Side-Chain Replacements in a Nanobody Against a Hymenobacter Dehydratase

The starting design is a 125-residue nanobody that sits against a mostly helical face of its target, 4a-hydroxytetrahydrobiopterin dehydratase from Hymenobacter. Every structure and every verdict on binding here is predicted by computer rather than measured.

Target sequence: MWLEQDNALTRSFRFKDFQTAFSFMTDVAEEAEYQEHHPWWSNEYNVVTFRLRTHDSGNSITAKDHQLAAAIDKLAEMYKATSA

Starting design: EVQLVESGGGVVQPGGSLRLSCAASGFTVSSNTMYWYRQAAGIERELIASIASRGVTYYVDSVKGRFTISRDNSENTMYLQMNSLRAEDTGLYYCAKFNYITGPPEDLKDSFLYWGQGTLVTVSS

Predicted complex (target, then binder):
């Protein structure tokens, strides 16, 4: 579940291993390019953390953030992520 | 219009090999992440392999080392080479493409994949 924290949508995902997390990140990167909207994110081993907000709108949460979050959620499901 | 057509399924002995094909139209395979799923009887479809546009591949443990995903950009076709087949590999095999999201999240369905019709692989003695 995405949480609103510090004017951003925030969520972390845990994967089976680093290779799975990296494959997930690779797919997210392609979707971010398609949507022309890119996340702040970090990865430590099998955990990927996102913070989504729109800089052009004064660092607020917009429909672009929700659109990217929906794609991230589907991709995470495909790679069998759990909440971290 | 996006279309995906799988072929190459059949009946094979344990230890045997098959190569599945996924012929695509309406988009370029090399510019998209492509997926192979399989569905055994009574089970939901499961992701087994993927290939990203830049060539990064992913395999679930149950097929890693035995299956190889690839593509031929000149034929706009993705392949799954399946070696050392086991009875538990029996099922319908689907190729899929992620449908890039362009609308508000509340208008989006939970399923974001285009699917082919599937091709049946039977591994039996």
């Amino acid at each position: 579940m995405w949480l609103e924290q510090d004017n951003a949508l925030t969520r972390s995902f845990r994967f089976k291993d680093f290779q799975t997390a990296f494959s997930f990140m690779t797919d997210v990167a392609e979707e971010a390019e398609y949507q022309e909207h890119h996340p702040w994110w970090s990865n430590e081993y099998n955990v990927v953390t996102f913070r989504l907000r729109t800089h052009d709108s004064g660092n607020s949460i917009t429909a672009k953030d929700h659109q990217l979050a929906a794609a991230i959620d589907k991709l995470a499901e495909m790679y069998k992520a759990t909440s971290a | 219009e996006v279309q995906l057509v799988e072929s190459g399924g059949g009946v094979v002995q344990p230890g045997g090999s098959l190569r599945l094909s996924c012929a695509a139209s309406g988009f370029t395979v090399s510019s998209n992440t492509m997926y192979w799923y399989r569905q055994a009887a009574g089970i939901e479809r499961e992701l087994i392999a993927s290939i990203a546009s830049r060539g990064v591949t992913y395999y679930v443990d149950s097929v890693k080392g035995r299956f190889t995903i690839s593509r031929d950009n000149s034929e706009n076709t993705m392949y799954l080479q399946m070696n050392s087949l086991r009875a538990e590999d029996t099922g319908l095999y689907y190729c899929a493409k992620f449908n890039y999201i362009t609308g508000p999240p509340e208008d989006l369905k939970d399923s974001f994949l285009y699917w082919g019709q599937g091709t049946l692989v039977t591994v039996s003695s």

Residues are numbered sequentially along each chain, with no antibody numbering scheme. From the binder's CDR1 and CDR2 loops, Thr33 and Ser53 hydrogen-bond to target Glu30, Tyr35 to target Asp27, and Ser50 to target Tyr79. Binder Val56 rests on target Thr26, with binder Tyr58 lying against the target nearby. CDR3, including Phe98, Tyr100, Phe112 and Leu113, covers target Glu31, Tyr34 and the helical stretch from Gln67 to Met78. From the framework, Leu47 meets target Tyr79, and Asp61 forms a salt bridge with target Lys16.

All replacements are in the binder. Each mutant is built on the baseline, meaning the best design so far, and is compared with it.

1. If the binder takes on Y58L, its engagement with the target is predicted to be severely impaired. In CDR2, Tyr58 lies against target Thr20, Ser23 and Tyr79; with leucine there, the model finds no reliable placement for the binder. Leucine is hydrophobic but lacks the reach and flat face of tyrosine, which this patch may need. The starting design remains the baseline.

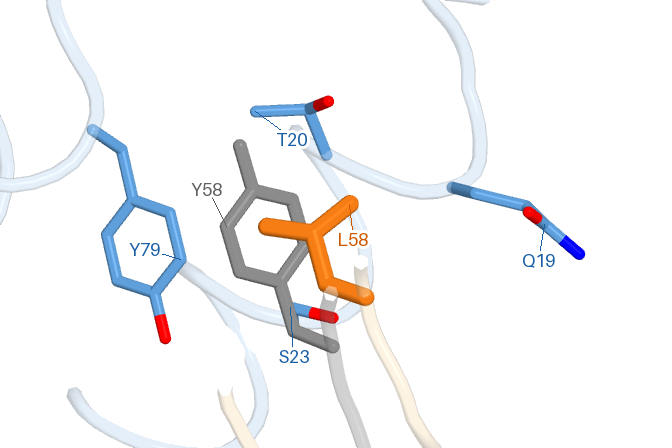
Y58L is shown near target Gln19, Thr20, Ser23 and Tyr79, with the old side chain gray, the new one orange and target residues blue. The close-ups each come from a single predicted structure, whose polar contacts are dashed; the description keeps to bonds found in a majority of the models.

2. T57I leaves the predicted hold on the target tighter than the baseline's. Threonine and isoleucine alike only graze target Ser23, so direct contact does not explain the gain. Elsewhere, binder Val56 now reaches target Phe22, and framework Glu46 forms a salt bridge with target Lys80, suggesting that this CDR2 replacement adjusts how the binder sits. T57I is carried forward.

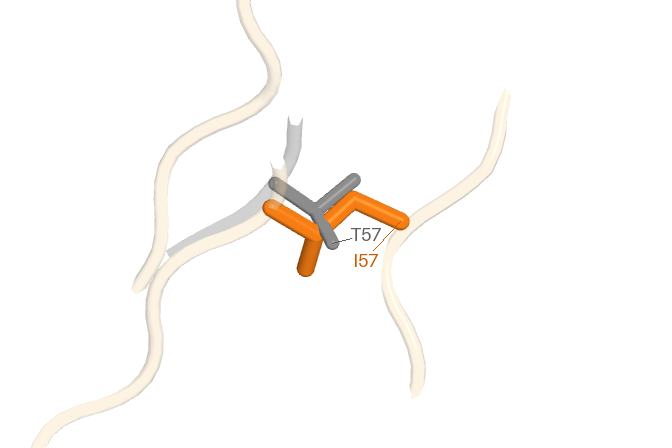
T57I is shown, with no target residue near enough to draw.

3. The binder bearing V56S is expected to stick to the target less well than the baseline. Val56 in CDR2 nestles against target Phe22 and Thr26, whereas serine only brushes Thr26. A smaller, polar side chain probably covers this hydrophobic spot poorly. Valine stays.

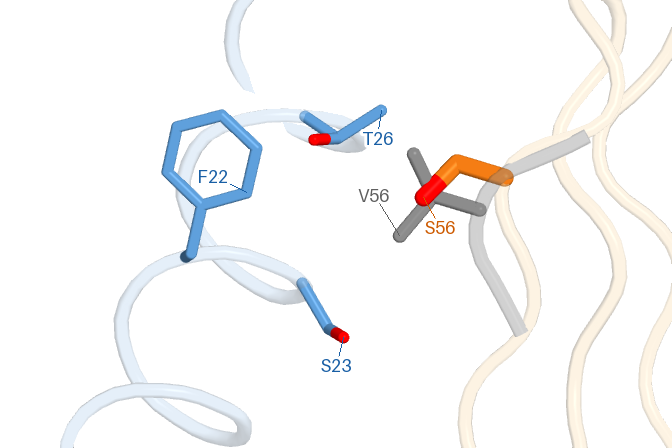
V56S is shown beside target Phe22, Ser23 and Thr26.

4. Following S53V, the target is predicted to be bound about as well as by the baseline. Ser53 in CDR2 hydrogen-bonds to target Glu30 through both backbone and side chain; valine simply leans on that glutamate. Binder Thr33 also loses its backbone bond to Glu30, while binder Pro105 gains contact with target Gln67. The new packing may offset the lost bonds, or those bonds may be worth little. The baseline keeps serine.

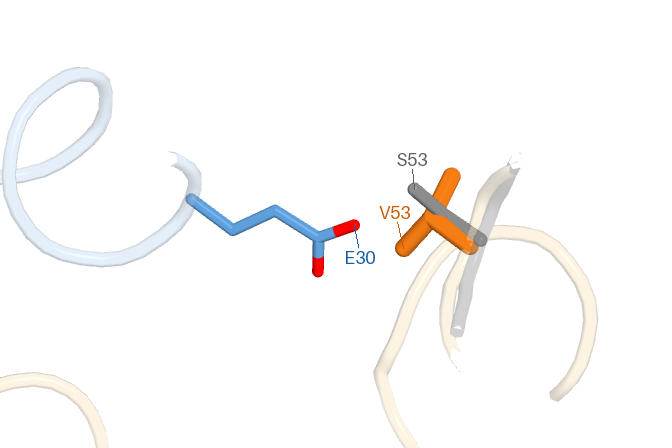
S53V is shown beside target Glu30.

5. Predicted affinity after Y35M is sharply reduced. Tyr35 in CDR1 hydrogen-bonds to target Asp27 and presses against both Asp27 and Met78, and the mutant has no dependable modelled pose. Methionine offers hydrophobic bulk, but it has neither a rigid ring nor a donor for the carboxylate, and either loss could matter. The replacement is dropped.

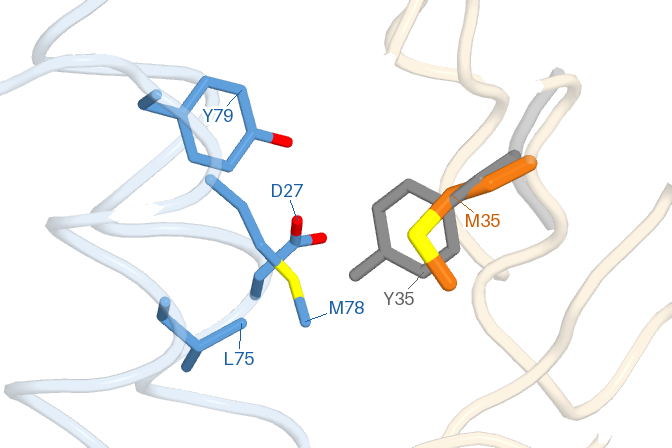
Y35M is shown among target Asp27, Leu75, Met78 and Tyr79.

6. Benchmarked against the baseline, the L113D mutant ranks far lower for predicted binding. Leu113 in CDR3 makes a hydrophobic contact with target Met78; with aspartate, the complex cannot be modelled with confidence. A likely reason is that a short, charged side chain gives up that contact and is costly to strip of water beside a methionine. Leucine is retained.

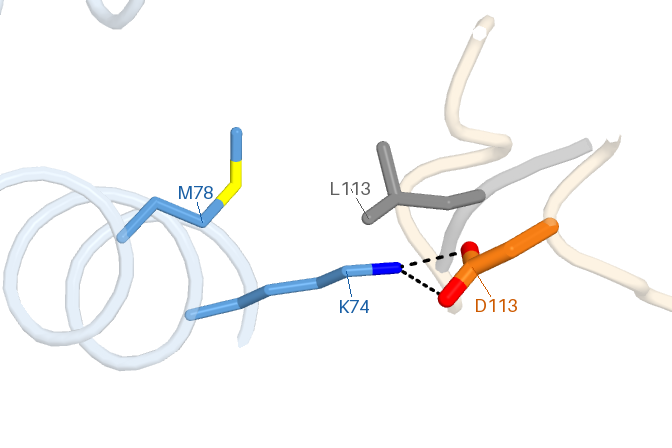
L113D is shown near target Lys74 and Met78.

7. If the binder takes on V56A, its engagement is expected to be greatly impaired. Like serine, alanine loses target Phe22 and scarcely reaches Thr26. Since alanine is nonpolar, the two results together point to lost bulk as the shared problem, although the contacts do not explain why alanine suffers more. The baseline is unchanged.

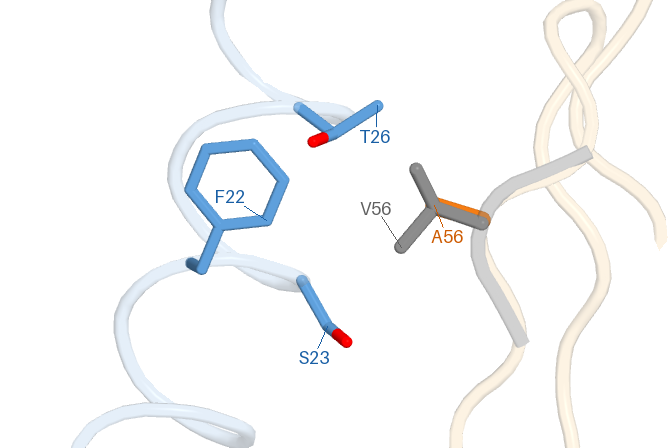
V56A is shown beside target Phe22, Ser23 and Thr26.

8. Together, S53F, T102V and P105L leave the modelled hold looser than the baseline's. Phe53 keeps the backbone bond to target Glu30 but trades the side-chain bond for packing. In CDR3, Val102 meets target Tyr34 as threonine does, and Leu105 settles on target His66, which proline hardly reaches. Binder Phe112 loses contact with target Ala70. These modest shifts single out no cause, and none of the replacements is kept.

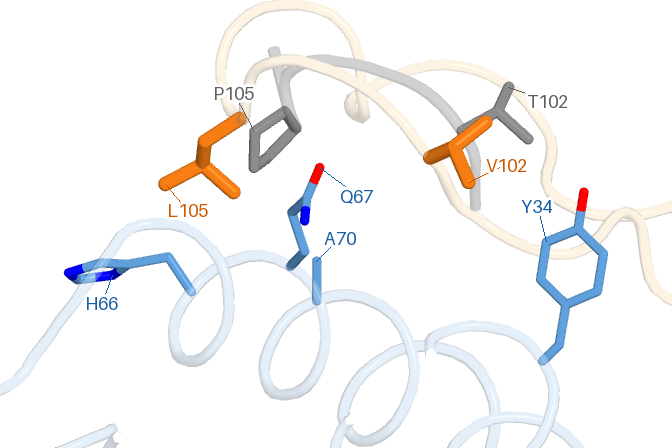
P105L and T102V are shown with target Tyr34, His66, Gln67 and Ala70.

9. The binder bearing Y35V is predicted to stick far less well than the baseline. No trustworthy pose emerges. Valine is short and has no hydroxyl, so it presumably cannot reproduce tyrosine's hydrogen bond to target Asp27 or its span across to Met78. Tyrosine stays.

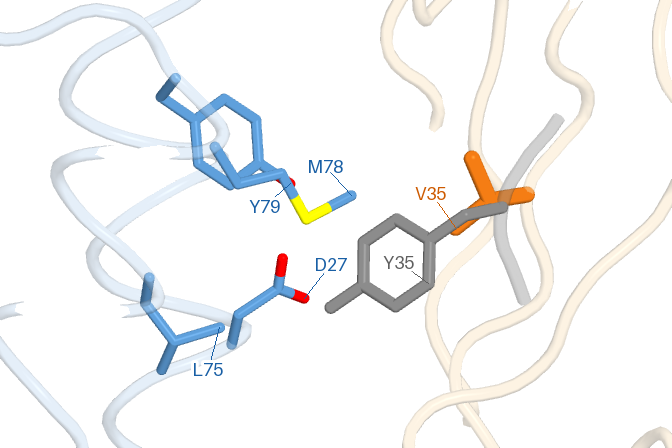
Y35V is shown among target Asp27, Leu75, Met78 and Tyr79.

10. Following Y100N, the target is expected to be bound better than by the baseline. Tyr100 in CDR3 lies across target Glu30, Glu31 and Tyr34. Asparagine keeps the Tyr34 contact and hydrogen-bonds to Glu31. An amide is a good donor to a carboxylate, which plausibly more than repays the loss of the ring. Y100N joins T57I in the baseline.

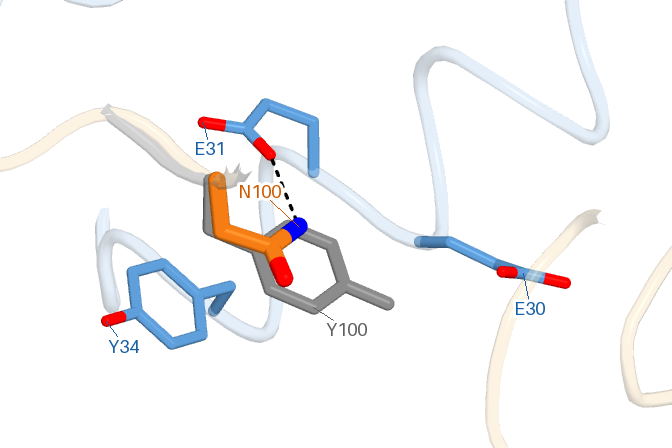
Y100N is shown with target Glu30, Glu31 and Tyr34.

11. Computed affinity after Y35K, N100H and T102Y is greatly reduced. Locally, the contacts look reasonable: Lys35 forms a salt bridge with target Asp27, touches Met78 and hydrogen-bonds to Tyr79, while binder His100 and Tyr102 keep their predecessors' contacts. However, binder Ser50 loses its bond to target Tyr79, and binder Thr33 loses its contact with target Asp27 and its backbone bond to Glu30. Binder Asp61 also comes near the like-charged target Asp17. A new salt bridge can thus accompany a worse prediction, though the loss cannot be assigned to lysine alone. The mutant is discarded.

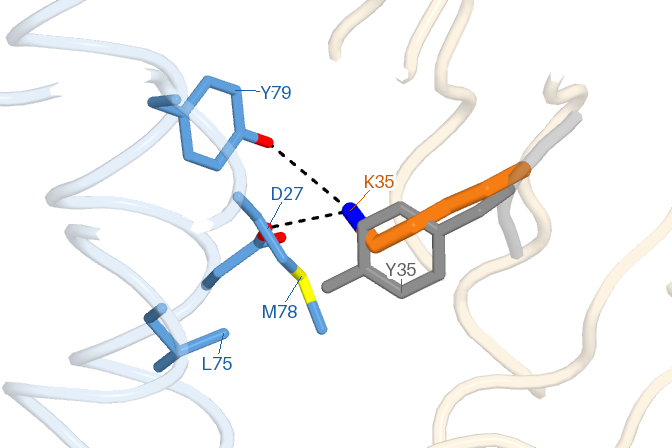
Y35K is shown among target Asp27, Leu75, Met78 and Tyr79.

12. Against the baseline, the mutant with I57T, F98R and N100Y ranks lower for predicted binding. Phe98 in CDR3 contacts target Glu31, Ala71, Lys74, Leu75 and Met78. Arginine keeps Leu75 but otherwise engages the target's acidic residues, forming salt bridges with Glu30 and Glu31 and bonding to the backbone of Asp27. Binder Val56 loses target Thr26, and binder Leu113 loses target Met78, although CDR3 gains some packing elsewhere. Because the other two replacements undo earlier gains, arginine's own effect is unknown. The baseline stands.

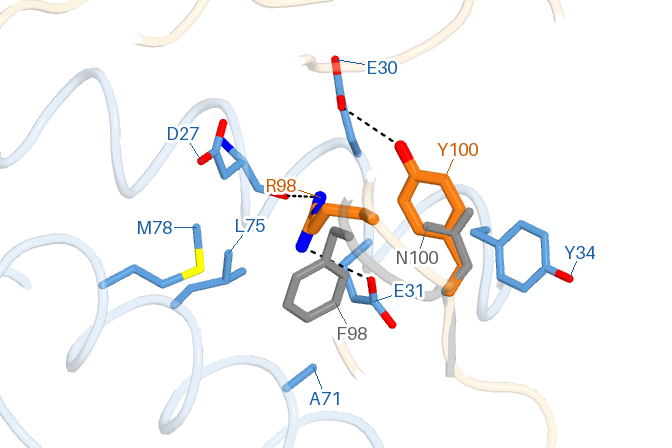
F98R and N100Y are shown with target Asp27, Glu30, Glu31, Tyr34, Ala71, Leu75 and Met78.

13. If the binder takes on S53K, F98P and N100Y, its engagement is predicted to be enhanced. Lys53 rests against target Glu30 without a modelled salt bridge, and the hydrogen bonds to that glutamate from binder positions 53 and 33 disappear. Pro98 gives up phenylalanine's broad contacts and only skims target Glu31. Tyr100 exchanges asparagine's bond to Glu31 for packing across target Glu30, Glu31 and Tyr34, plus a backbone hydrogen bond to Tyr34. Meanwhile, binder Phe112 gains target Glu31 and Ala71, and binder Leu108 gains target Ala70. Proline may reshape CDR3 so that other residues take over the vacated surface, but no replacement is tested alone here. All three are carried forward, along with T57I.

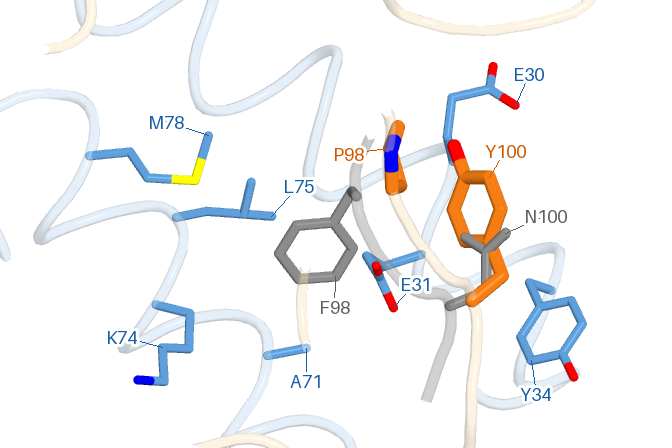
F98P and N100Y are shown with target Glu30, Glu31, Tyr34, Ala71, Lys74, Leu75 and Met78.

14. K53S, T102D and L113D leave the predicted hold far looser than the baseline's. The original side chains meet target Glu30, Tyr34 with Gln35, and Met78, respectively, and the mutant cannot be placed reliably. L113D is damaging by itself in an earlier baseline and could account for the result, so little can be concluded about the other two. None is kept.

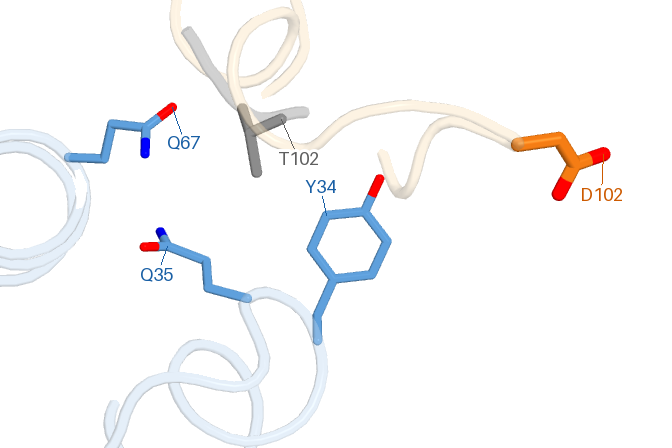
T102D is laid onto the baseline's pose beside target Tyr34, Gln35 and Gln67.

15. The binder bearing Y35N is expected to stick much less well than the baseline. Its position on the target becomes uncertain. Asparagine can donate a hydrogen bond, but it is probably too short to reach target Asp27 and cover Met78 as tyrosine does. Polarity alone appears insufficient, and Tyr35 remains.

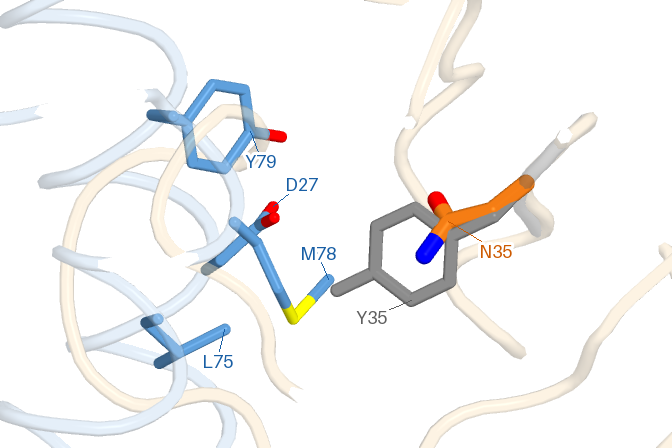
Y35N is laid onto the baseline's pose among target Asp27, Leu75, Met78 and Tyr79.

16. Following K53S, G103P and L113D, the target is predicted to be bound far more weakly than by the baseline. Again the model settles on no credible complex. Gly103 in CDR3 makes a backbone hydrogen bond to target Gln67, which proline, with its restricted backbone and missing amide hydrogen, could disturb. The contacts with target Glu30 and Met78 are also at stake, and L113D may again be enough to explain the loss. The baseline is unchanged.

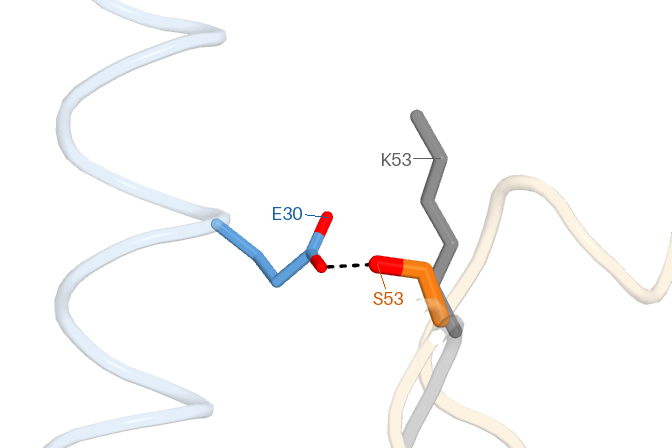
K53S is shown beside target Glu30.

17. Predicted affinity after L108Y is essentially unchanged. Leu108 in CDR3 covers target Ala70 and Ala71. Tyrosine keeps both, adds target Lys74, and hydrogen-bonds to target Gln35 and the backbone of Gln67. The extra contacts bring no evident benefit, perhaps because the new hydrogen bonds merely replace bonds to water. Leucine stays.

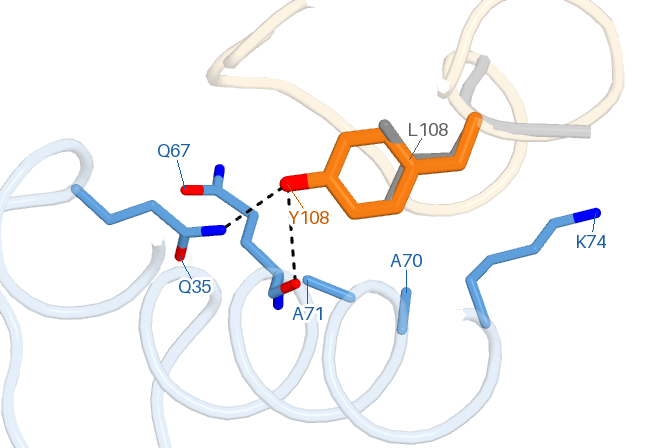
L108Y is shown with target Gln35, Gln67, Ala70, Ala71 and Lys74.

18. Compared with the baseline, the mutant with Y35F, K53Y and Y100A ranks far lower for computed binding. It yields no convincing pose. Phe35 lacks the hydroxyl that bonds to target Asp27, Tyr53 puts a ring where lysine meets target Glu30, and Ala100 removes the ring lying over target Glu30, Glu31 and Tyr34. The result fits a role for the Tyr35 hydroxyl but does not isolate it. The mutant is set aside.

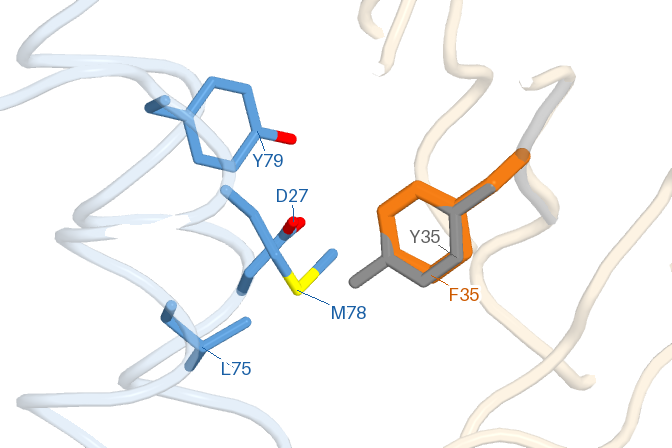
Y35F is laid onto the baseline's pose among target Asp27, Leu75, Met78 and Tyr79.

The best design overall is mutant 13, which differs from the start by S53K, T57I and F98P. Its predicted binding is far better than the starting design's, and its interface is modelled with confidence.

Final design: EVQLVESGGGVVQPGGSLRLSCAASGFTVSSNTMYWYRQAAGIERELIASIAKRGVIYYVDSVKGRFTISRDNSENTMYLQMNSLRAEDTGLYYCAKPNYITGPPEDLKDSFLYWGQGTLVTVSS

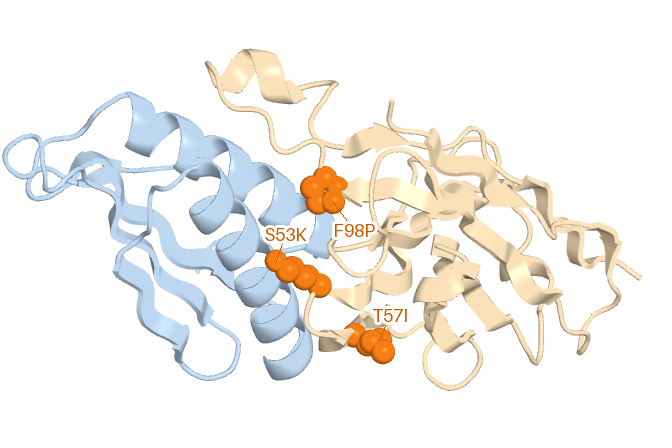
The whole final complex is shown with the target pale blue, the binder pale orange and the side chains that differ from the start as orange spheres.

For this target, the predictions favor a binder anchored by aromatic and hydrophobic side chains. The clearest cases are Tyr35, which bonds to target Asp27 while covering Met78; Tyr58, against target Thr20 and Tyr79; Val56, with enough bulk to meet target Phe22 and Thr26; and Leu113, on target Met78. Isoleucine is favored over threonine at binder position 57, apparently indirectly. Lys53, Pro98 and Tyr100 are favored as a set, with binder Phe112 spread over target Glu31, Ala71, Lys74, Leu75 and Met78. When the binder has Ser53 and Phe98, asparagine is preferred to tyrosine at 100. Binder positions 53 and 108 allow some latitude, accepting valine and tyrosine respectively.

The predictions disfavor replacing binder Tyr35, exchanging Tyr58 for leucine, shrinking Val56, or placing aspartate at 113. Although target Asp27, Glu30 and Glu31 form an acidic patch, neither mutant that adds salt bridges to it comes out ahead, so the predictions favor keeping the binder's close packing over simply adding charge pairs or hydrogen bonds.